Student: The target is UPF0102 protein NOR51B_33 from Cellvibrionales.

Target sequence: MRSEGNQWEIKAASFLRGHGLTIIVQNFTCPFGEIDLIGDDQGVIVFVEVRKRKRSRFGNAASSVGRAKQKKIIRSAAFYLQQHGAMADTHCRFDVIAYDVGADDPDTPKWLRSAFSANAMAHGYQTQ

Starting binder: MTVEEGKKLAEELFEEAKERLKEAYDEVVKEKGEVDPEKLEKLAKAIGALTSVVAEMAKYADITEEEIEKARGFIEEEIKKFLQ

Computed backbone of the complex, before any changes:
Amino acid sequence: MRSEGNQWEIKAASFLRGHGLTIIVQNFTCPFGEIDLIGDDQGVIVFVEVRKRKRSRFGNAASSVGRAKQKKIIRSAAFYLQQHGAMADTHCRFDVIAYDVGADDPDTPKWLRSAFSANAMAHGYQTQ
Amino acid sequence: MTVEEGKKLAEELFEEAKERLKEAYDEVVKEKGEVDPEKLEKLAKAIGALTSVVAEMAKYADITEEEIEKARGFIEEEIKKFLQ
């Protein structure tokens, strides 16, 4: 349900605010896809994907955003930055906030900073 | 699709967007005598951002026909808002 998904995005926004991020946009949509949250971390624009899942025997699905989804997020981020002008020079990163609804503490997410990058898709990596 | 096909589609989209923008502008002037500058700026920024991203995707043959169709739909929706 979209309203249930919204609850996890609201939780993620509160969590990130509690850790010092300013939330700029929630639920950004454009022709290239959607971004769950857009935030500002001391001048770095952070594009955030919020994920939730039931407990898995393999344990770690939270860290993996598929390449097709990454591409949509990256394109949507490019659209956002272009639409908002000079922010094309701004440093940005792509984070994942992952909830495990079956965990003992389901309200505390795993925060994966810089979970993927636009450059990694082209060359494997560009920064060290 | 190939880089050349993607670039051609991107160029066609941009030219179509310019034509539609001019037509919409002229229509508002004829109907209302003036254009709301904030609405015009919003439309131009949205179209500019769209075409810029499409052009970048096309450089690397990284755009699909579905994405072009969505871009056309976006332009039409923004034009509709501008005409209202």

Tutor: The structures and binding outcomes here are all predictions, with no affinity measurements behind them.

Student: What does Y60E do to the binder in the first trial?

Tutor: The modelled interface improves. Y60, on the binder's second helix, has no lasting contact with the target, whereas E60 forms a salt bridge with target R75. Binder D62 and E67 already pair with that arginine in the starting design, so the gain plausibly comes from another negative charge beside it. This variant becomes the parent, the design on which further substitutions are made.

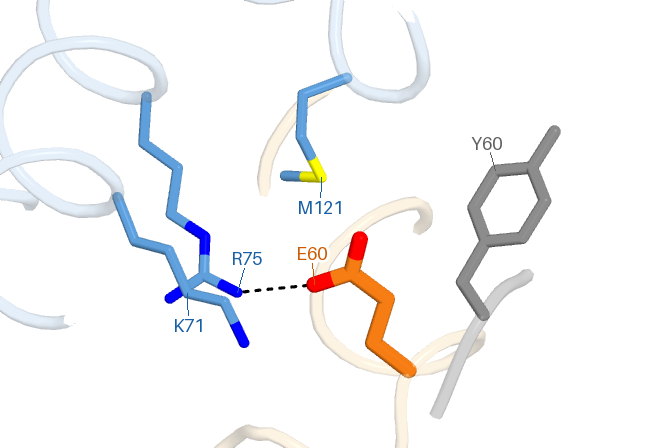
Binder Y60E near target K71, R75 and M121, with the old side chain gray, the new one orange and target residues blue. Dashes in these pictures mark polar contacts in a single prediction; the text goes by what most predictions agree on, which may be fewer bonds.

Student: What about E56F, on the same helix?

Tutor: Predicted binding is much weaker. E56 only grazes target H123, and with phenylalanine there the binder has no reliable placement. A bulky, nonpolar ring may fit poorly at this edge of the interface, though there are no new contacts to confirm that. The parent keeps E56.

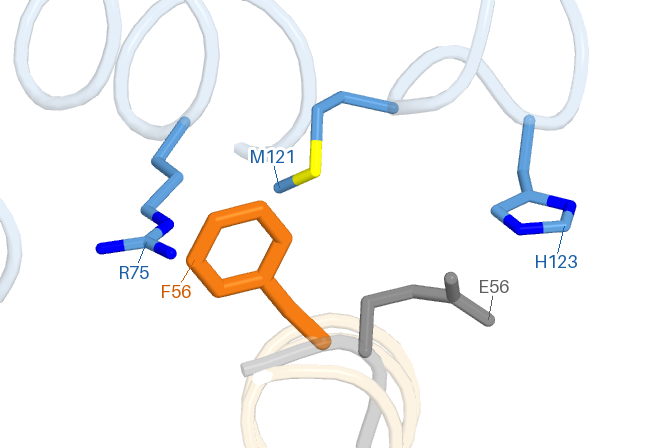
E56F laid onto the parent's pose, near target R75, M121 and H123.

Student: How does L50Q/E60D fare?

Tutor: It ranks far lower and is dropped. In the parent, L50 on helix 2 rests against target P31 and F32, and E60 pairs with target R75; the variant has no trustworthy pose. Glutamine brings a polar amide to a hydrophobic patch, while aspartate keeps the charge but shortens its reach. Either could matter, and this trial cannot separate them.

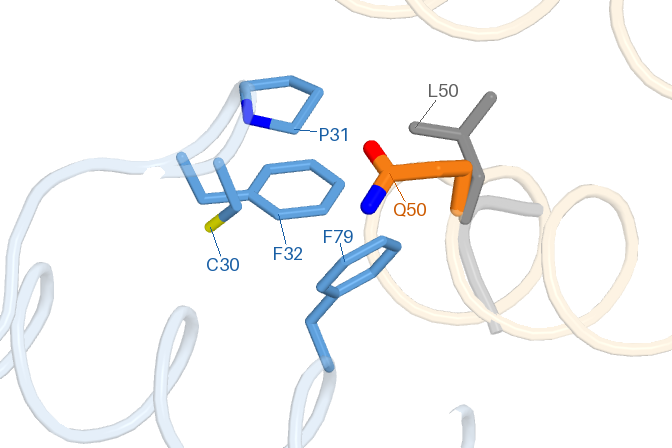
L50Q laid onto the parent's pose, near target C30, P31, F32 and F79.

Student: And F74V?

Tutor: The modelled interface deteriorates sharply. F74, on the binder's third helix, lies against target P31 and F79, and with valine the docking becomes uncertain. Valine is hydrophobic too, but probably too short to cover the surface that the ring does. F74 stays.

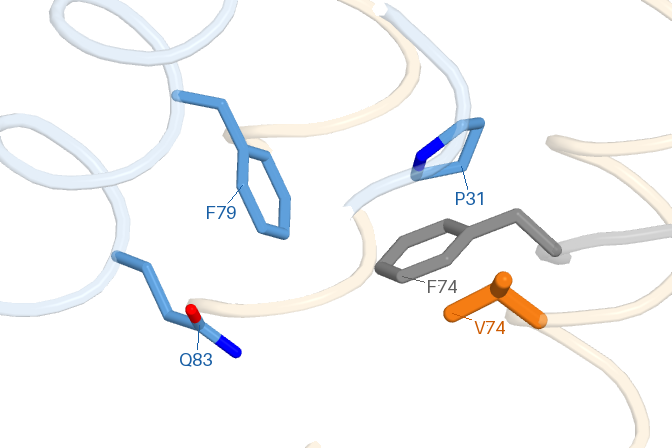
F74V near target P31, F79 and Q83.

Student: What happens with G48I?

Tutor: It is predicted to be neutral. Position 48 is on helix 2, yet neither glycine nor isoleucine makes steady contact with the target. The added hydrophobic bulk seems to find nothing to bind, and the parent is unchanged.

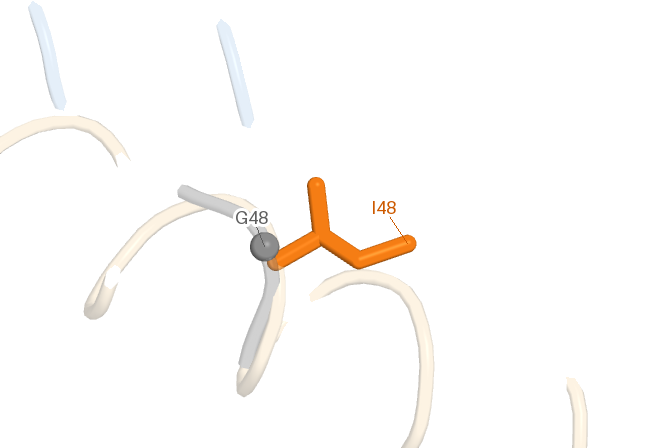
G48I, with no target residue close enough to be drawn.

Student: What does E56D do?

Tutor: It ranks about level with the parent and is not kept. The shorter aspartate gives up the faint touch on target H123, which suggests that contact is worth little. The trouble with E56F therefore more likely comes from adding the ring than from losing that touch.

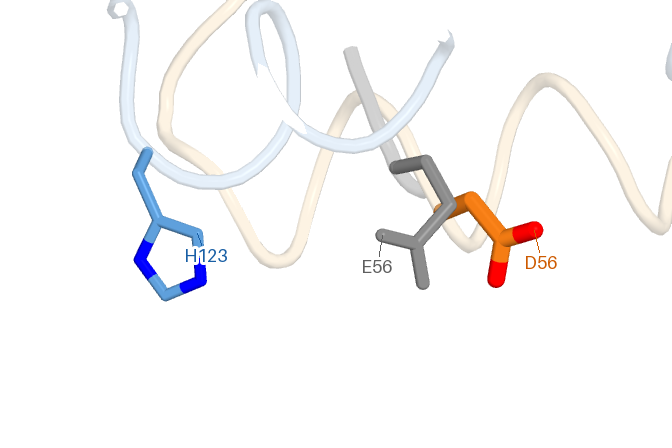
E56D beside target H123.

Student: How about K70Y, on helix 3?

Tutor: That is predicted to diminish binding. Lysine only brushes target P31, and tyrosine does no more. Aromatic rings often stack well on proline, but no such packing appears here. The contacts do not explain the decline, and K70 remains.

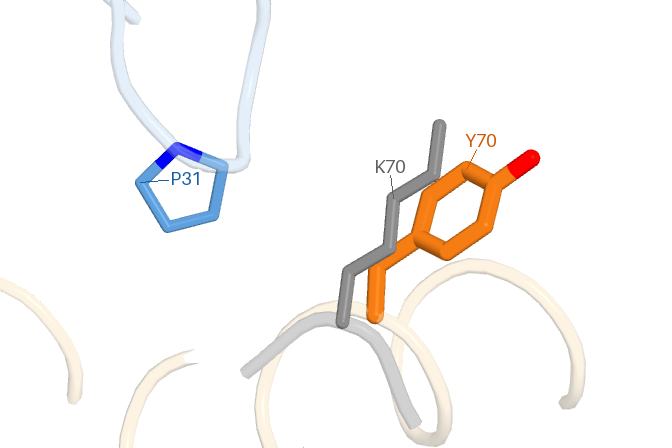
K70Y beside target P31.

Student: What comes of V53F?

Tutor: Predicted binding is weaker, so V53 is retained. From helix 2, valine nestles against target F32, A78 and F79. Phenylalanine meets the same residues, and elsewhere binder L50 picks up target F79 while binder K70 settles on target P31. A longer contact list need not mean a better fit: the ring may be too large for a space that valine already fills.

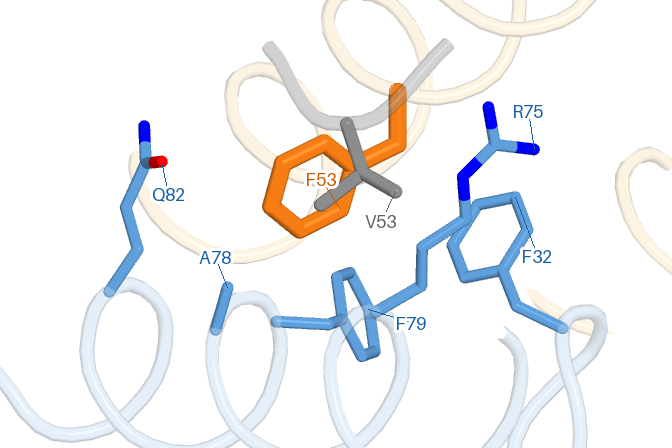
V53F among target F32, R75, A78, F79 and Q82.

Student: And the pair E56N/F74Y?

Tutor: Predicted binding hardly changes, and the pair is not adopted. N56 loses the slight contact with target H123, while Y74 lies against target P31 and F79 just as phenylalanine does. Compensating effects are possible, but the result fits a small polar residue being tolerated at 56 and an aromatic ring being what matters at 74.

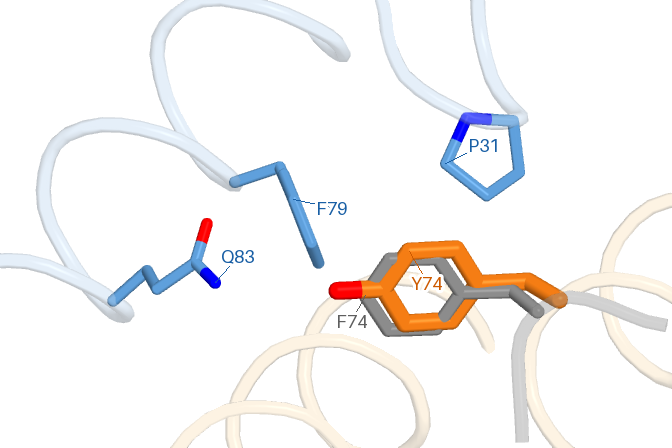
F74Y near target P31, F79 and Q83.

Student: What is the effect of L50I?

Tutor: It is predicted to be strongly deleterious. Leucine's packing on target P31 and F32 gives way to a complex with no dependable pose. Isoleucine has the same size and similar hydrophobicity, but branches closer to the backbone, so this site appears sensitive to shape. The parent keeps its leucine.

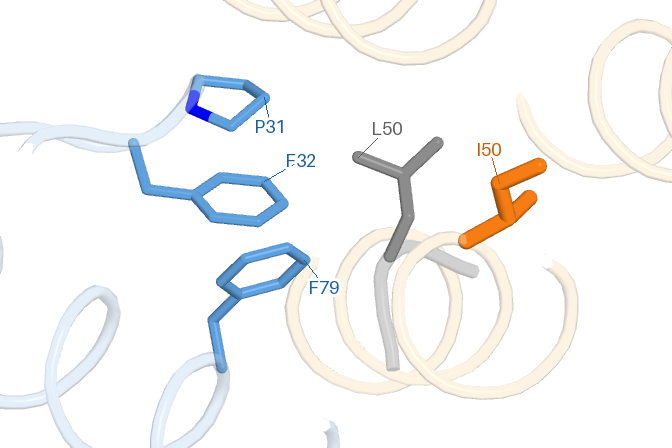
L50I laid onto the parent's pose, near target P31, F32 and F79.

Student: And L50H at the same position?

Tutor: It ranks lower than the parent and is set aside. Histidine holds on to target P31 and F32 and also reaches target F79. Its flat, polar ring presumably matches these nonpolar side chains less well than leucine does, even though it stays in contact.

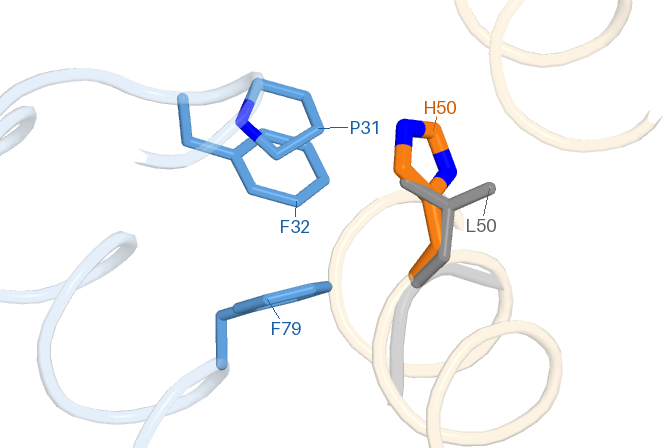
L50H near target P31, F32 and F79.

Student: What does K59N do?

Tutor: It is predicted to boost binding, and the variant becomes the parent. Neither lysine nor asparagine at this helix 2 position steadily touches the target, so contacts offer no explanation. Removing a positive charge might help a binder that docks beside target K71 and R75, but that is conjecture.

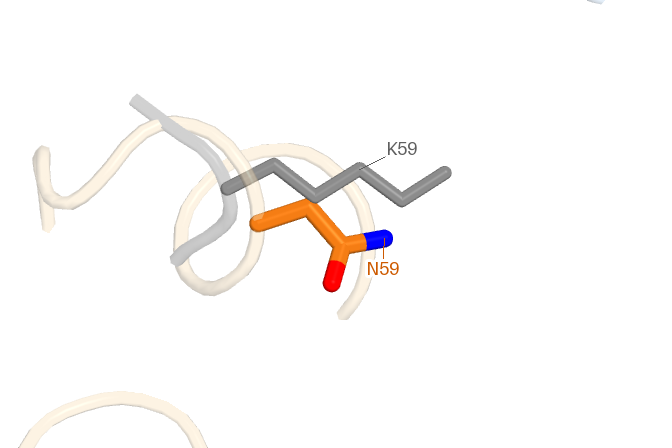
K59N, with no target residue close enough to be drawn.

Student: How does A46E turn out?

Tutor: The modelled interface improves, and E46 is carried forward. Alanine, on helix 2, only skims target F79 and Q83, whereas glutamate packs against that phenylalanine. No salt bridge appears, so the benefit may come from its methylene groups covering the ring while the charged tip stays in water.

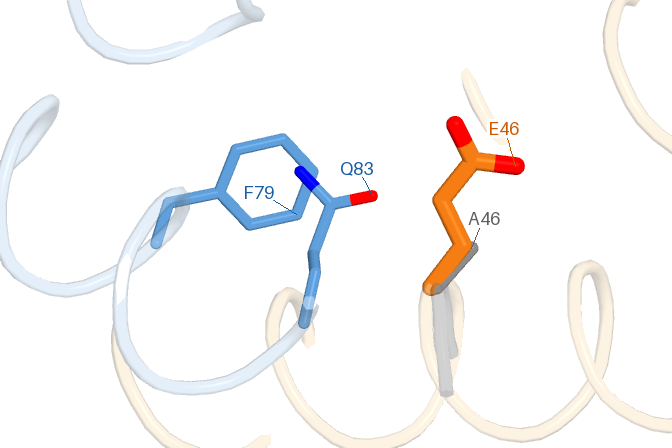
A46E near target F79 and Q83.

Student: What about L50W?

Tutor: This variant ranks far lower. In the current parent, L50 fits against target P31, F32 and F79, but with tryptophan no convincing pose emerges. The double ring is probably too big for the site. Together with the isoleucine and histidine results, this suggests a need for both nonpolar character and leucine's shape, and L50 stays.

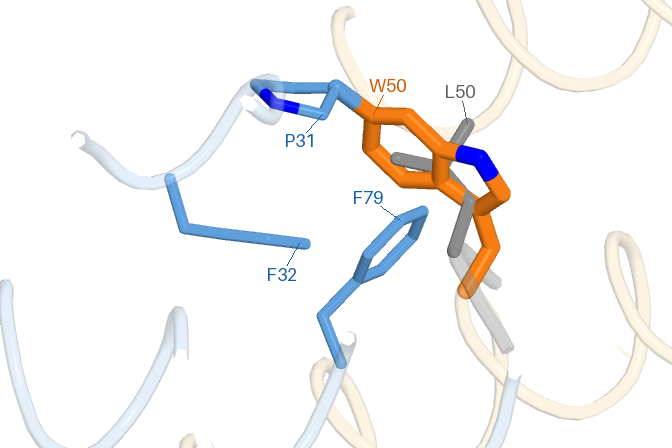
L50W near target P31, F32 and F79.

Student: What does K45R/A61G do?

Tutor: Predicted binding is stronger, and both substitutions enter the parent. K45, on helix 2, just reaches target Q83, while R45 lies along target Q82, Q83 and H84. Arginine's long chain and broad, polar tip may suit this polar stretch of helix. Position 61, in the loop after binder helix 2, has no steady target contact as alanine or glycine, although glycine could ease the turn. Since they change together, neither can be given the credit alone.

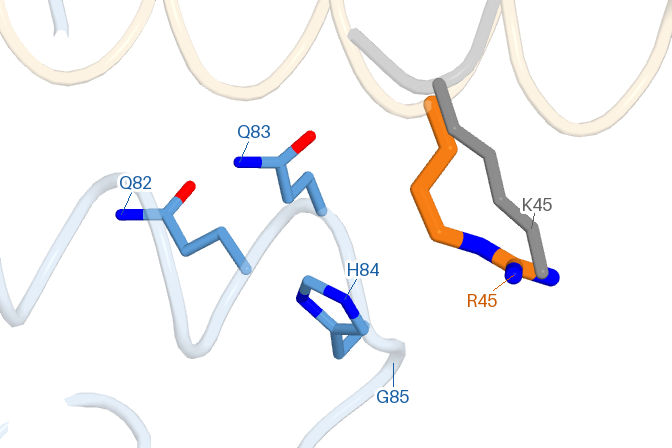
K45R near target Q82, Q83, H84 and G85.

Student: And L50W on this new parent?

Tutor: Again the modelled interface deteriorates severely. Leucine's contacts with target P31, F32 and F79 are replaced by an uncertain placement. The changes at 45 and 61 do not appear to make room for tryptophan, so it is rejected here too.

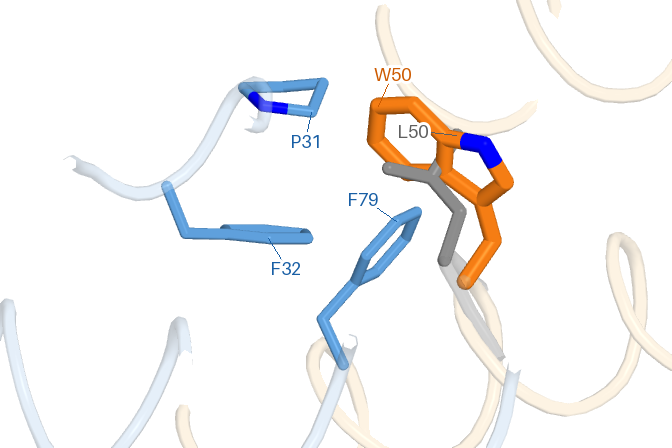
L50W in the K45R/A61G parent, near target P31, F32 and F79.

Student: What happens with F14Y?

Tutor: It is predicted to be neutral. Position 14 belongs to the binder's first helix, and neither ring has a lasting contact with the target. The extra hydroxyl seems tolerated but adds nothing evident, so the parent stands.

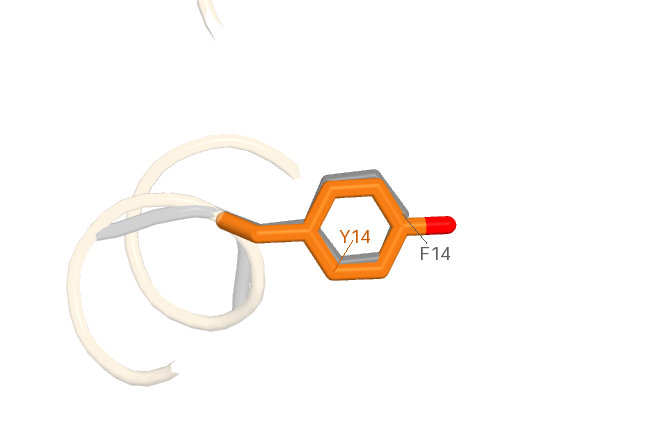
F14Y, with no target residue close enough to be drawn.

Student: Which design is best overall?

Tutor: The one carrying K45R/A46E/K59N/Y60E/A61G. It ranks far higher than the starting binder, and its interface is predicted with confidence.

Final binder: MTVEEGKKLAEELFEEAKERLKEAYDEVVKEKGEVDPEKLEKLAREIGALTSVVAEMANEGDITEEEIEKARGFIEEEIKKFLQ

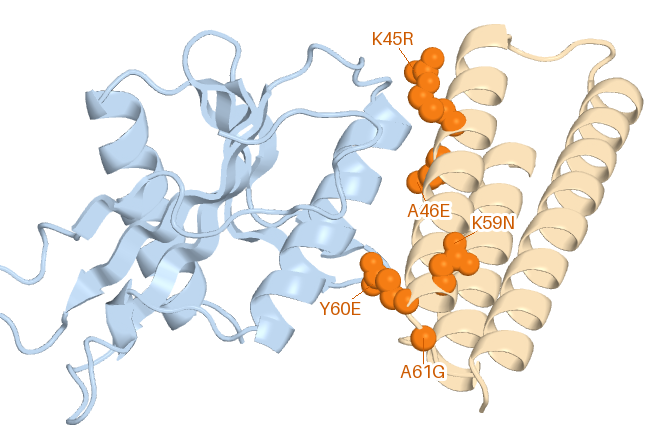
The whole final complex, with the target pale blue, the binder pale orange and the side chains that differ from the start shown as orange spheres.

Student: So what does this target want from a binder?

Tutor: The predictions favor a closely fitted hydrophobic center over target P31, F32, A78 and F79. Binder helix 2 supplies A49, L50, V53, V54 and M57, and helix 3 adds F74 and K70, the latter packing on target P31 in the final model. Leucine is preferred at 50, valine over phenylalanine at 53, and an aromatic ring at 74, where tyrosine seems acceptable.

Around that center, they favor acidic side chains facing the target's basic ones: binder E60 pairs with target R75, and binder D62 with target K71 and R75. On the other side, binder E46 covers target F79, binder S52 hydrogen bonds to target Q82, and binder R45 lies along target Q82, Q83 and H84. Binder N59 and G61 are retained without steady target contacts, and the separate effects of R45 and G61 are unknown.

The models argue against reshaping or enlarging binder L50, shrinking F74 to valine, or introducing aromatic rings at 53, 56 or 70. Here the predicted gains come from around the edges, with the hydrophobic center left as it starts.